The target was a helix-turn-helix domain-containing protein from Burkholderiales.

Target sequence: MFDYLSCSTTRSRIVTKEQIINMKIGKVIARKRKIAGYTQEEVAEHLGIGSEAYSRIERGLISPGILKLYELADLFKCGVESFLIEGSRRSSDQAEYISQMIAKNSVVDRQLIIALVEKLSRHLLRKGSKAQKETDDSFMV

Starting nanobody, numbered sequentially along the chain: EVQLVESGGGVVQPGGSLRLSCVASRITFDPRVRAWYRQTPGNQRDWLATIMSSGRQSYADSVKGRFTVSRDNAKNTVYLQMNSLRPEDTALYYCRDGRSGYWGQGTLVTVSS

A model of the two together, with the target as the first chain:
Amino acid sequence: MFDYLSCSTTRSRIVTKEQIINMKIGKVIARKRKIAGYTQEEVAEHLGIGSEAYSRIERGLISPGILKLYELADLFKCGVESFLIEGSRRSSDQAEYISQMIAKNSVVDRQLIIALVEKLSRHLLRKGSKAQKETDDSFMV
Amino acid sequence: EVQLVESGGGVVQPGGSLRLSCVASRITFDPRVRAWYRQTPGNQRDWLATIMSSGRQSYADSVKGRFTVSRDNAKNTVYLQMNSLRPEDTALYYCRDGRSGYWGQGTLVTVSS
Repeated sequence: MFDYLSCSTTRSRIVTKEQIINMKIGKVIARKRKIAGYTQEEVAEHLGIGSEAYSRIERGLISPGILKLYELADLFKCGVESFLIEGSRRSSDQAEYISQMIAKNSVVDRQLIIALVEKLSRHLLRKGSKAQKETDDSFMV
Repeated sequence: EVQLVESGGGVVQPGGSLRLSCVASRITFDPRVRAWYRQTPGNQRDWLATIMSSGRQSYADSVKGRFTVSRDNAKNTVYLQMNSLRPEDTALYYCRDGRSGYWGQGTLVTVSS
């Protein structure tokens, strides 16, 4: 549940599923833009839309549409599916995202990443099975 | 209403070079953004390059290092310098006006021996 309107408005504090999806996609778009080194104005120019309209896409206020996602994928040199999977809570999408992240790492570094993920996962499962407590900050490292 | 005219297409041998031009002759607003696309029969138009108002250039991986987009604002002209041409570069080449989305009629490039 996301609530971005905390003042005295009468608007619902519950966001729609569409709004949640647009916010997740917008965050991935913004991250990919920053990695590629473009300003919002530059991407808006490439898409043929106004800078404010592009800003609303990144903030999740409007949907970019399928065709614009393909144009963004071309510009950012990524697969169009990455806009959908990188913010997903589905475990299969999360696994695919991790696979894409480590694909460019060396074999040695990937082995280290896998070892760390395994140890952390086992630790979190033991903590959950022994006792359900508030989140312990000792896992922040 | 924007009118775009591409020119400079022709027949060239593999490894050769061509320079395409895109002239805008009627501009209802001042876009400095232009993009180049190409199309073979039966296929969608593929994006090749964009030059942005700042002068920043972006390229599709298929042409990066071989093609260069440039702009002469005084002439309302954008160029596509194409080097190291290959038979698979044979296509109808289009320029696209940034904000209005208008296209030219295209200029044919044929790369063959």

All structures and outcomes described here are predictions from a structural model, plausible but untested by experiment.

## Round 1: R96H

The CDR3 mutation R96H was favored by the calculation and became the current lead. The nanobody's R96 had only grazed target H46 and E71, and the histidine made no lasting contact. No new interaction explained the gain, though removing a long, flexible side chain that contributed little may have helped.

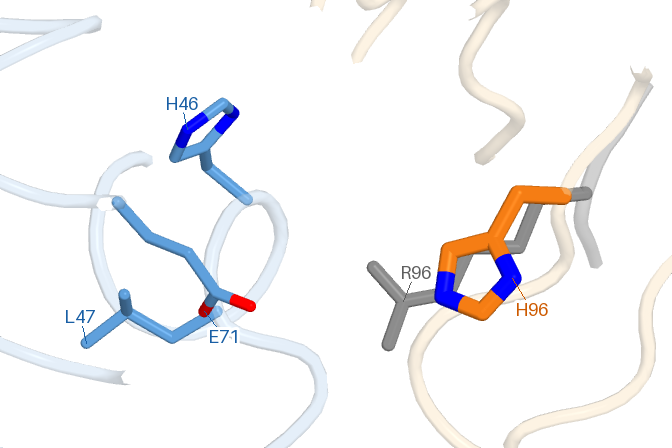
R96H near target H46, L47 and E71, with the old side chain in gray, the new one in orange and target residues in blue. In every panel, a dashed line is a polar contact in that particular model; some don't hold up in repeat predictions, and the text doesn't count them.

## Round 2: V33Y and M52W

Combining V33Y in CDR1 with M52W in CDR2 ranked far worse than the current lead. The nanobody's V33 had rested against target E45, and its M52 against target Y38 and E42. With two large aromatics in their place, the model could not position the nanobody reliably. Crowding was a plausible cause, but either mutation could have been responsible.

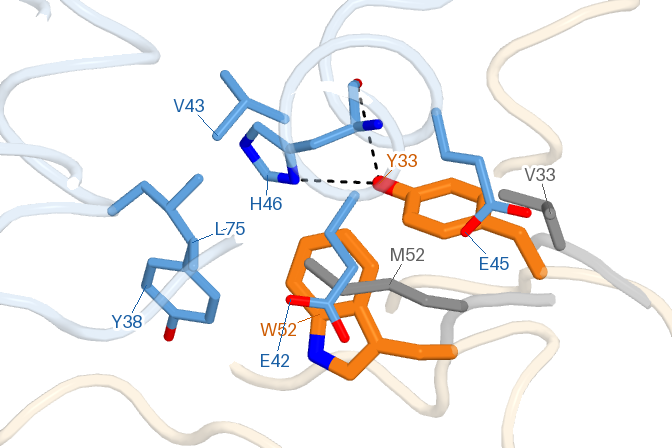
M52W and V33Y beside target Y38, E42, E45 and H46.

## Round 3: S58Q

S58Q, in CDR2, was strongly disfavored by the calculation. The serine had formed a hydrogen bond with target Y38, whereas the variant had no dependable docked structure. Glutamine can also form hydrogen bonds, so its greater length was a likelier problem than its polarity.

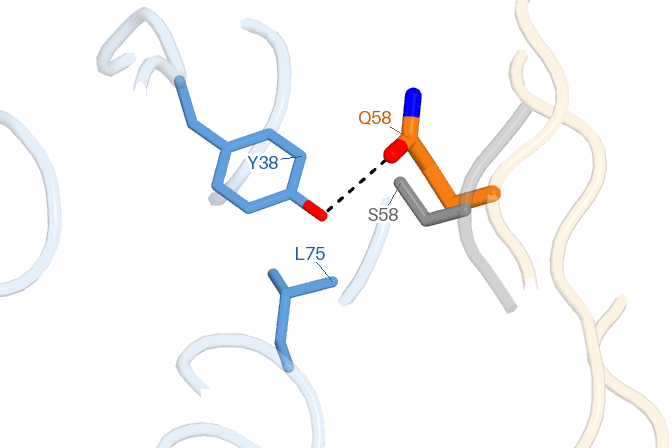
S58Q with target Y38 and L75.

## Round 4: V33R, S53R, G98T and R99L

The set V33R, S53R, G98T and R99L was far inferior by the score. In the current lead, nanobody V33 touched target E45, and S53 hydrogen-bonded to that glutamate through both backbone and side chain. In CDR3, G98 brushed target G48 and R99 lay against target I49.

Arginines near a glutamate might seem complementary, yet no convincing complex emerged. They may have been too long for sites that small residues already filled, although the two CDR3 mutations could also have contributed.

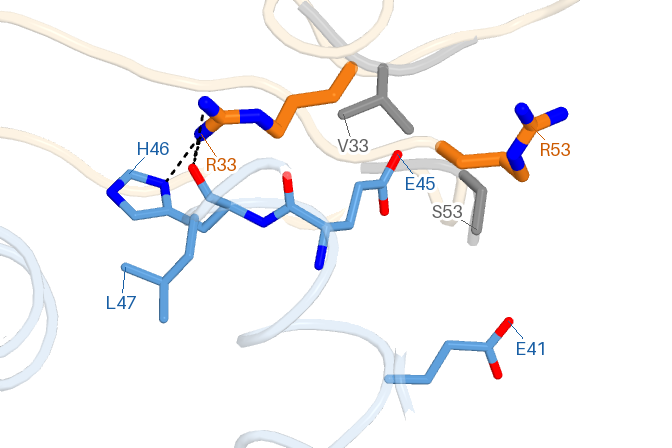
V33R and S53R near target E41, E45, H46 and L47.

## Round 5: R56L

With R56L in CDR2, the design ranked far worse. The arginine had formed a salt bridge with target E42, hydrogen-bonded to the backbone of target A36 and G37, and lain against Y38 and E42. Leucine offered neither charge nor side-chain hydrogen bonds, and the binding mode became uncertain. This single mutation suggested that R56 was an anchor.

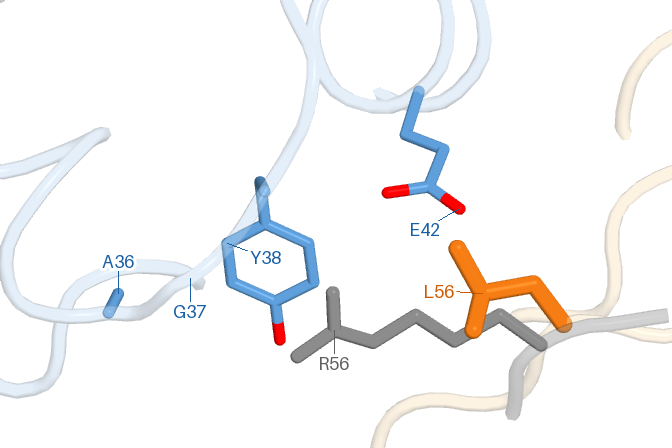
R56L beside target A36, G37, Y38 and E42, with the variant laid onto the earlier design's pose.

## Round 6: D30G

The CDR1 mutation D30G was inferior to the current lead by the score. The aspartate had sat close to the like charge of target E45, and glycine removed that pairing without making a stable contact of its own. Elsewhere, nanobody S54 lost its hydrogen bond to target E42, R56 lost its bond to the target A36 backbone, and R99 left target I49. Glycine may have loosened the loop and shifted the interface, but the contacts did not establish a cause.

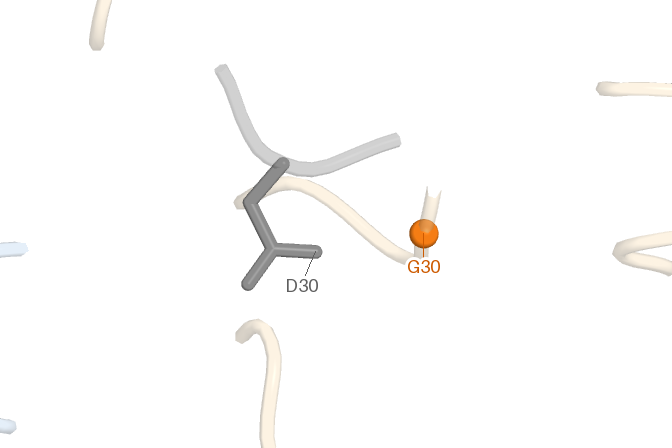
D30G, with the old binder laid onto the new pose and no target residue close enough to be drawn.

## Round 7: R56Y

The calculation strongly disfavored R56Y. Tyrosine could in principle stack with target Y38 and donate a hydrogen bond, but it could not replace arginine's salt bridge to target E42. As with leucine, the model found no trustworthy placement, suggesting that the site needed more than a large side chain.

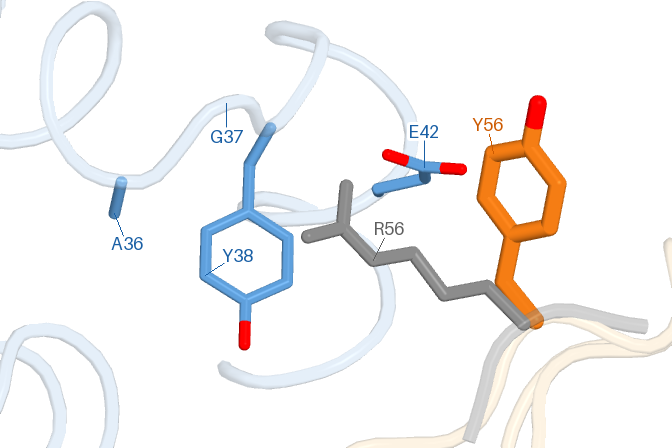
R56Y near target A36, G37, Y38 and E42, with the variant superimposed on the earlier design's pose.

## Round 8: D30Y, M52N, R56K and R99I

Together, D30Y, M52N, R56K and R99I ranked far worse. They removed the nanobody's acidic group near target E45, put a short polar residue against target Y38 and E42, exchanged the arginine at E42 for lysine, and replaced the arginine touching target I49. The resulting complex was too uncertain to interpret, and no one mutation could be blamed.

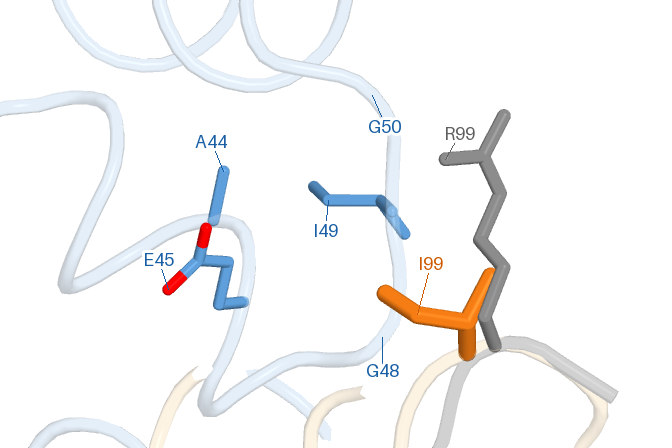
R99I near target E45, G48, I49 and G50, with the variant laid onto the earlier design's pose.

## Round 9: S53P and G98M

S53P with G98M was far inferior by the score, and the docking was again unresolved. Proline lacks both the backbone NH and the hydroxyl of serine, so it probably disrupted the hydrogen bonds from nanobody S53 to target E45. Methionine also added bulk where G98 had skimmed target G48, and the two effects could not be separated.

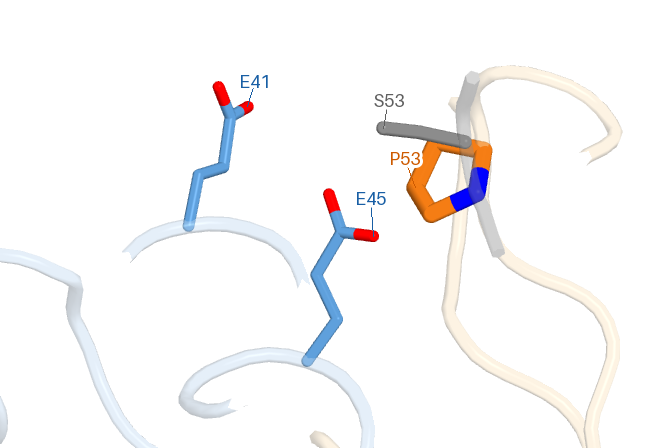
S53P beside target E41 and E45, with the variant superimposed on the earlier design's pose.

## Round 10: R56K and R99A

The pair R56K and R99A was heavily disfavored by the calculation. Lysine kept the salt bridge to target E42, the packing against Y38 and E42, and the hydrogen bond to the G37 backbone, but lost the bond to A36. Alanine gave up the contact with target I49 and only grazed G48. Nanobody D30 also no longer sat near target E45.

These modest differences did not clearly explain so large a drop. Lysine's single amine may have been a poor substitute for arginine's broad guanidinium group, or the loss of R99 may have mattered.

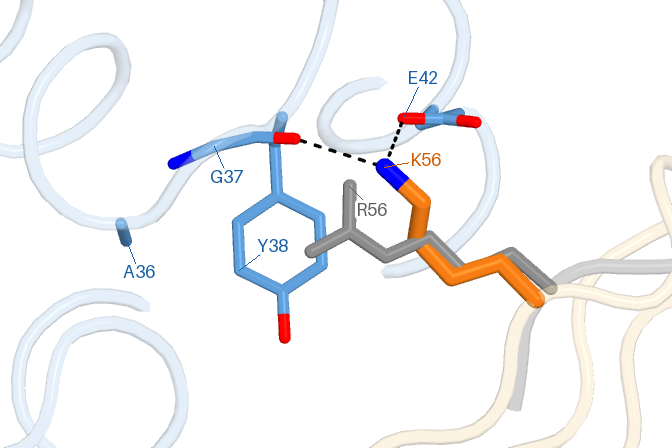
R56K with target A36, G37, Y38 and E42.

## Round 11: M52F and Q57A

M52F and Q57A, both in CDR2, ranked better and were carried forward with R96H as the current lead. Phenylalanine lay against target Y38 and E42, as methionine had, and its rigid ring may have fitted that surface more snugly. Neither residue at nanobody position 57 made persistent contact, but Q57A could have affected the loop, so the credit remained shared.

The hydrogen bonds from nanobody S54 to target E42 and from R56 to the target A36 backbone both disappeared. Neither seemed essential, which made their loss a weak explanation for rounds 6 and 10.

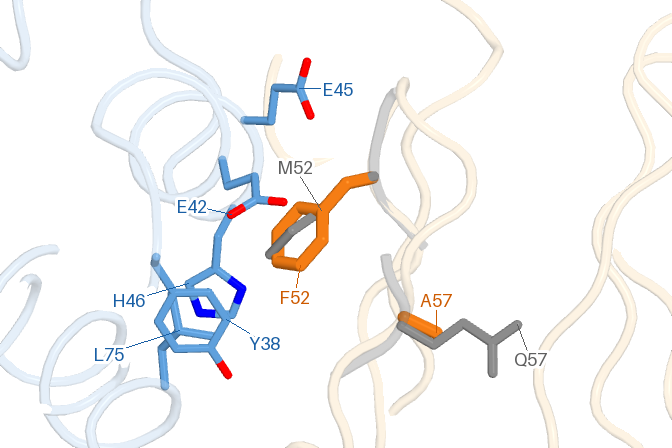
M52F and Q57A with target Y38, E42, E45, H46 and L75.

## Round 12: V33A, R34M, S58A and G98P

The combination of V33A, R34M, S58A and G98P was superior by the score, and all four joined the current lead. Nanobody A33 still touched target E45, while position 34 in CDR1 had no regular target contact before or after. A58 lost the hydrogen bond to target Y38 but stayed against that residue, supporting the idea that size had been the trouble with S58Q.

Where G98 had brushed only target G48, proline lightly touched E45, H46, L47 and G48, and it may have stiffened CDR3. None of the four mutations was tested alone.

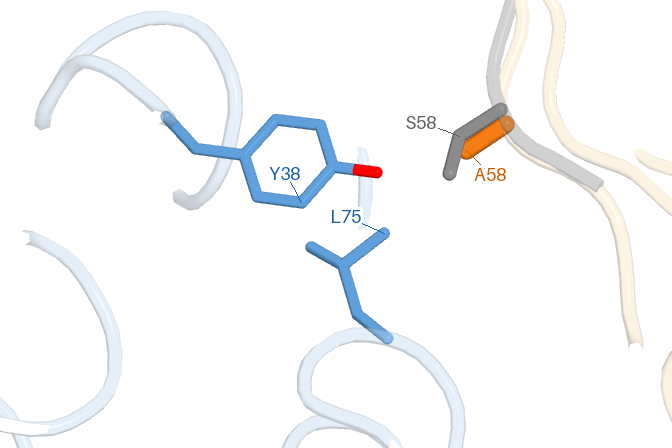
S58A beside target Y38 and L75.

## Round 13: T50E and F52Y

Adding T50E and F52Y in CDR2 made the design rank far worse. Glutamate kept threonine's hydrogen bond and packing with target H46, and tyrosine extended the ring's contacts from target Y38 and E42 to E45 and H46. However, the nanobody's framework residue W47 lost its contacts with target H46, D74 and L75. The larger side chains may have pushed that part of the nanobody away, and the added negative charge may have suited this acidic surface poorly.

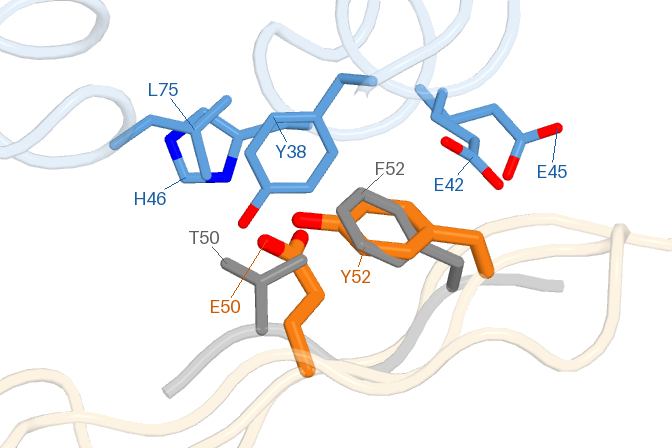
F52Y and T50E among target Y38, E42, E45, H46 and L75.

## Round 14: F52R and R56L

F52R with R56L was strongly disfavored by the calculation. The new R52 took over the salt bridge to target E42 and the hydrogen bond to the G37 backbone, while L56 made no sustained contact. The packing that both positions had provided against target Y38 was gone, and the nanobody docked differently. Relocating the arginine thus recovered its polar contacts without preserving the interface.

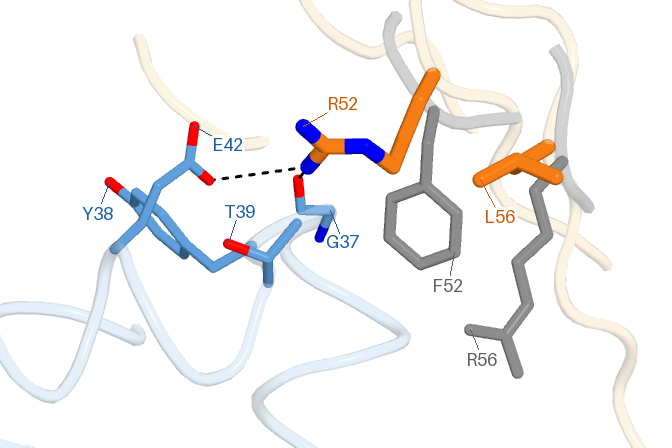
F52R and R56L near target G37, Y38, T39 and E42, with the old binder laid onto the new pose.

## Round 15: F52K and R56H

F52K and R56H together were far inferior by the score. Lysine replaced the ring against target Y38 and E42, and the shorter, mostly neutral histidine was unlikely to reproduce arginine's links to target E42 and G37. No credible binding mode was found, though the share of each mutation was unknown.

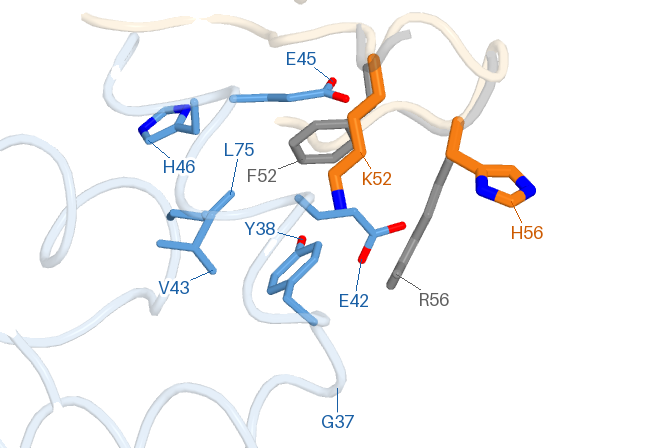
F52K and R56H near target G37, Y38, E42, E45 and H46, with the variant laid onto the earlier design's pose.

## The final design

The best design came from round 12 and carried V33A, R34M, M52F, Q57A, S58A, R96H and G98P. It ranked far better than the starting nanobody, and its interface was predicted with confidence.

Final sequence: EVQLVESGGGVVQPGGSLRLSCVASRITFDPRAMAWYRQTPGNQRDWLATIFSSGRAAYADSVKGRFTVSRDNAKNTVYLQMNSLRPEDTALYYCHDPRSGYWGQGTLVTVSS

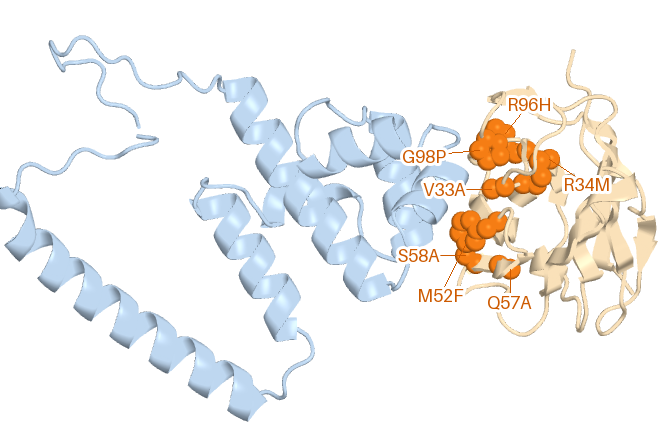
The whole final complex, with the target in pale blue, the nanobody in pale orange and the side chains that differ from the start as orange spheres.

## What the predictions favored

The modelled interface rested mainly on CDR2 and the adjoining framework. The clearest preference was for arginine at nanobody position 56, pairing with E42 in a target helix and reaching G37 and Y38 in the neighboring loop. Every design that replaced it ranked far worse. Beside it, the predictions favored a hydrophobic residue at 52, with phenylalanine in the best design, and a small one at 58 against target Y38. Target E45 was best met by small side chains: serine at nanobody position 53 for hydrogen bonding, and alanine or valine at 33.

The best design also kept nanobody T50 hydrogen-bonded to target H46, and W47 against target H46, D74 and L75. Target K77 was held by the nanobody's Y59 backbone and a salt bridge from D61, despite the like charge of nanobody K64 nearby. Of these nanobody positions, only 50 was varied.

The calculation disfavored glutamine at 58 and glycine at 30 as single mutations. On weaker evidence from combinations, it also argued against bulky residues at 33, arginine or proline at 53, glutamate at 50, and tryptophan, tyrosine or polar and charged residues at 52. Overall, the predictions favored a close fit around R56 over extra bulk or extra charge.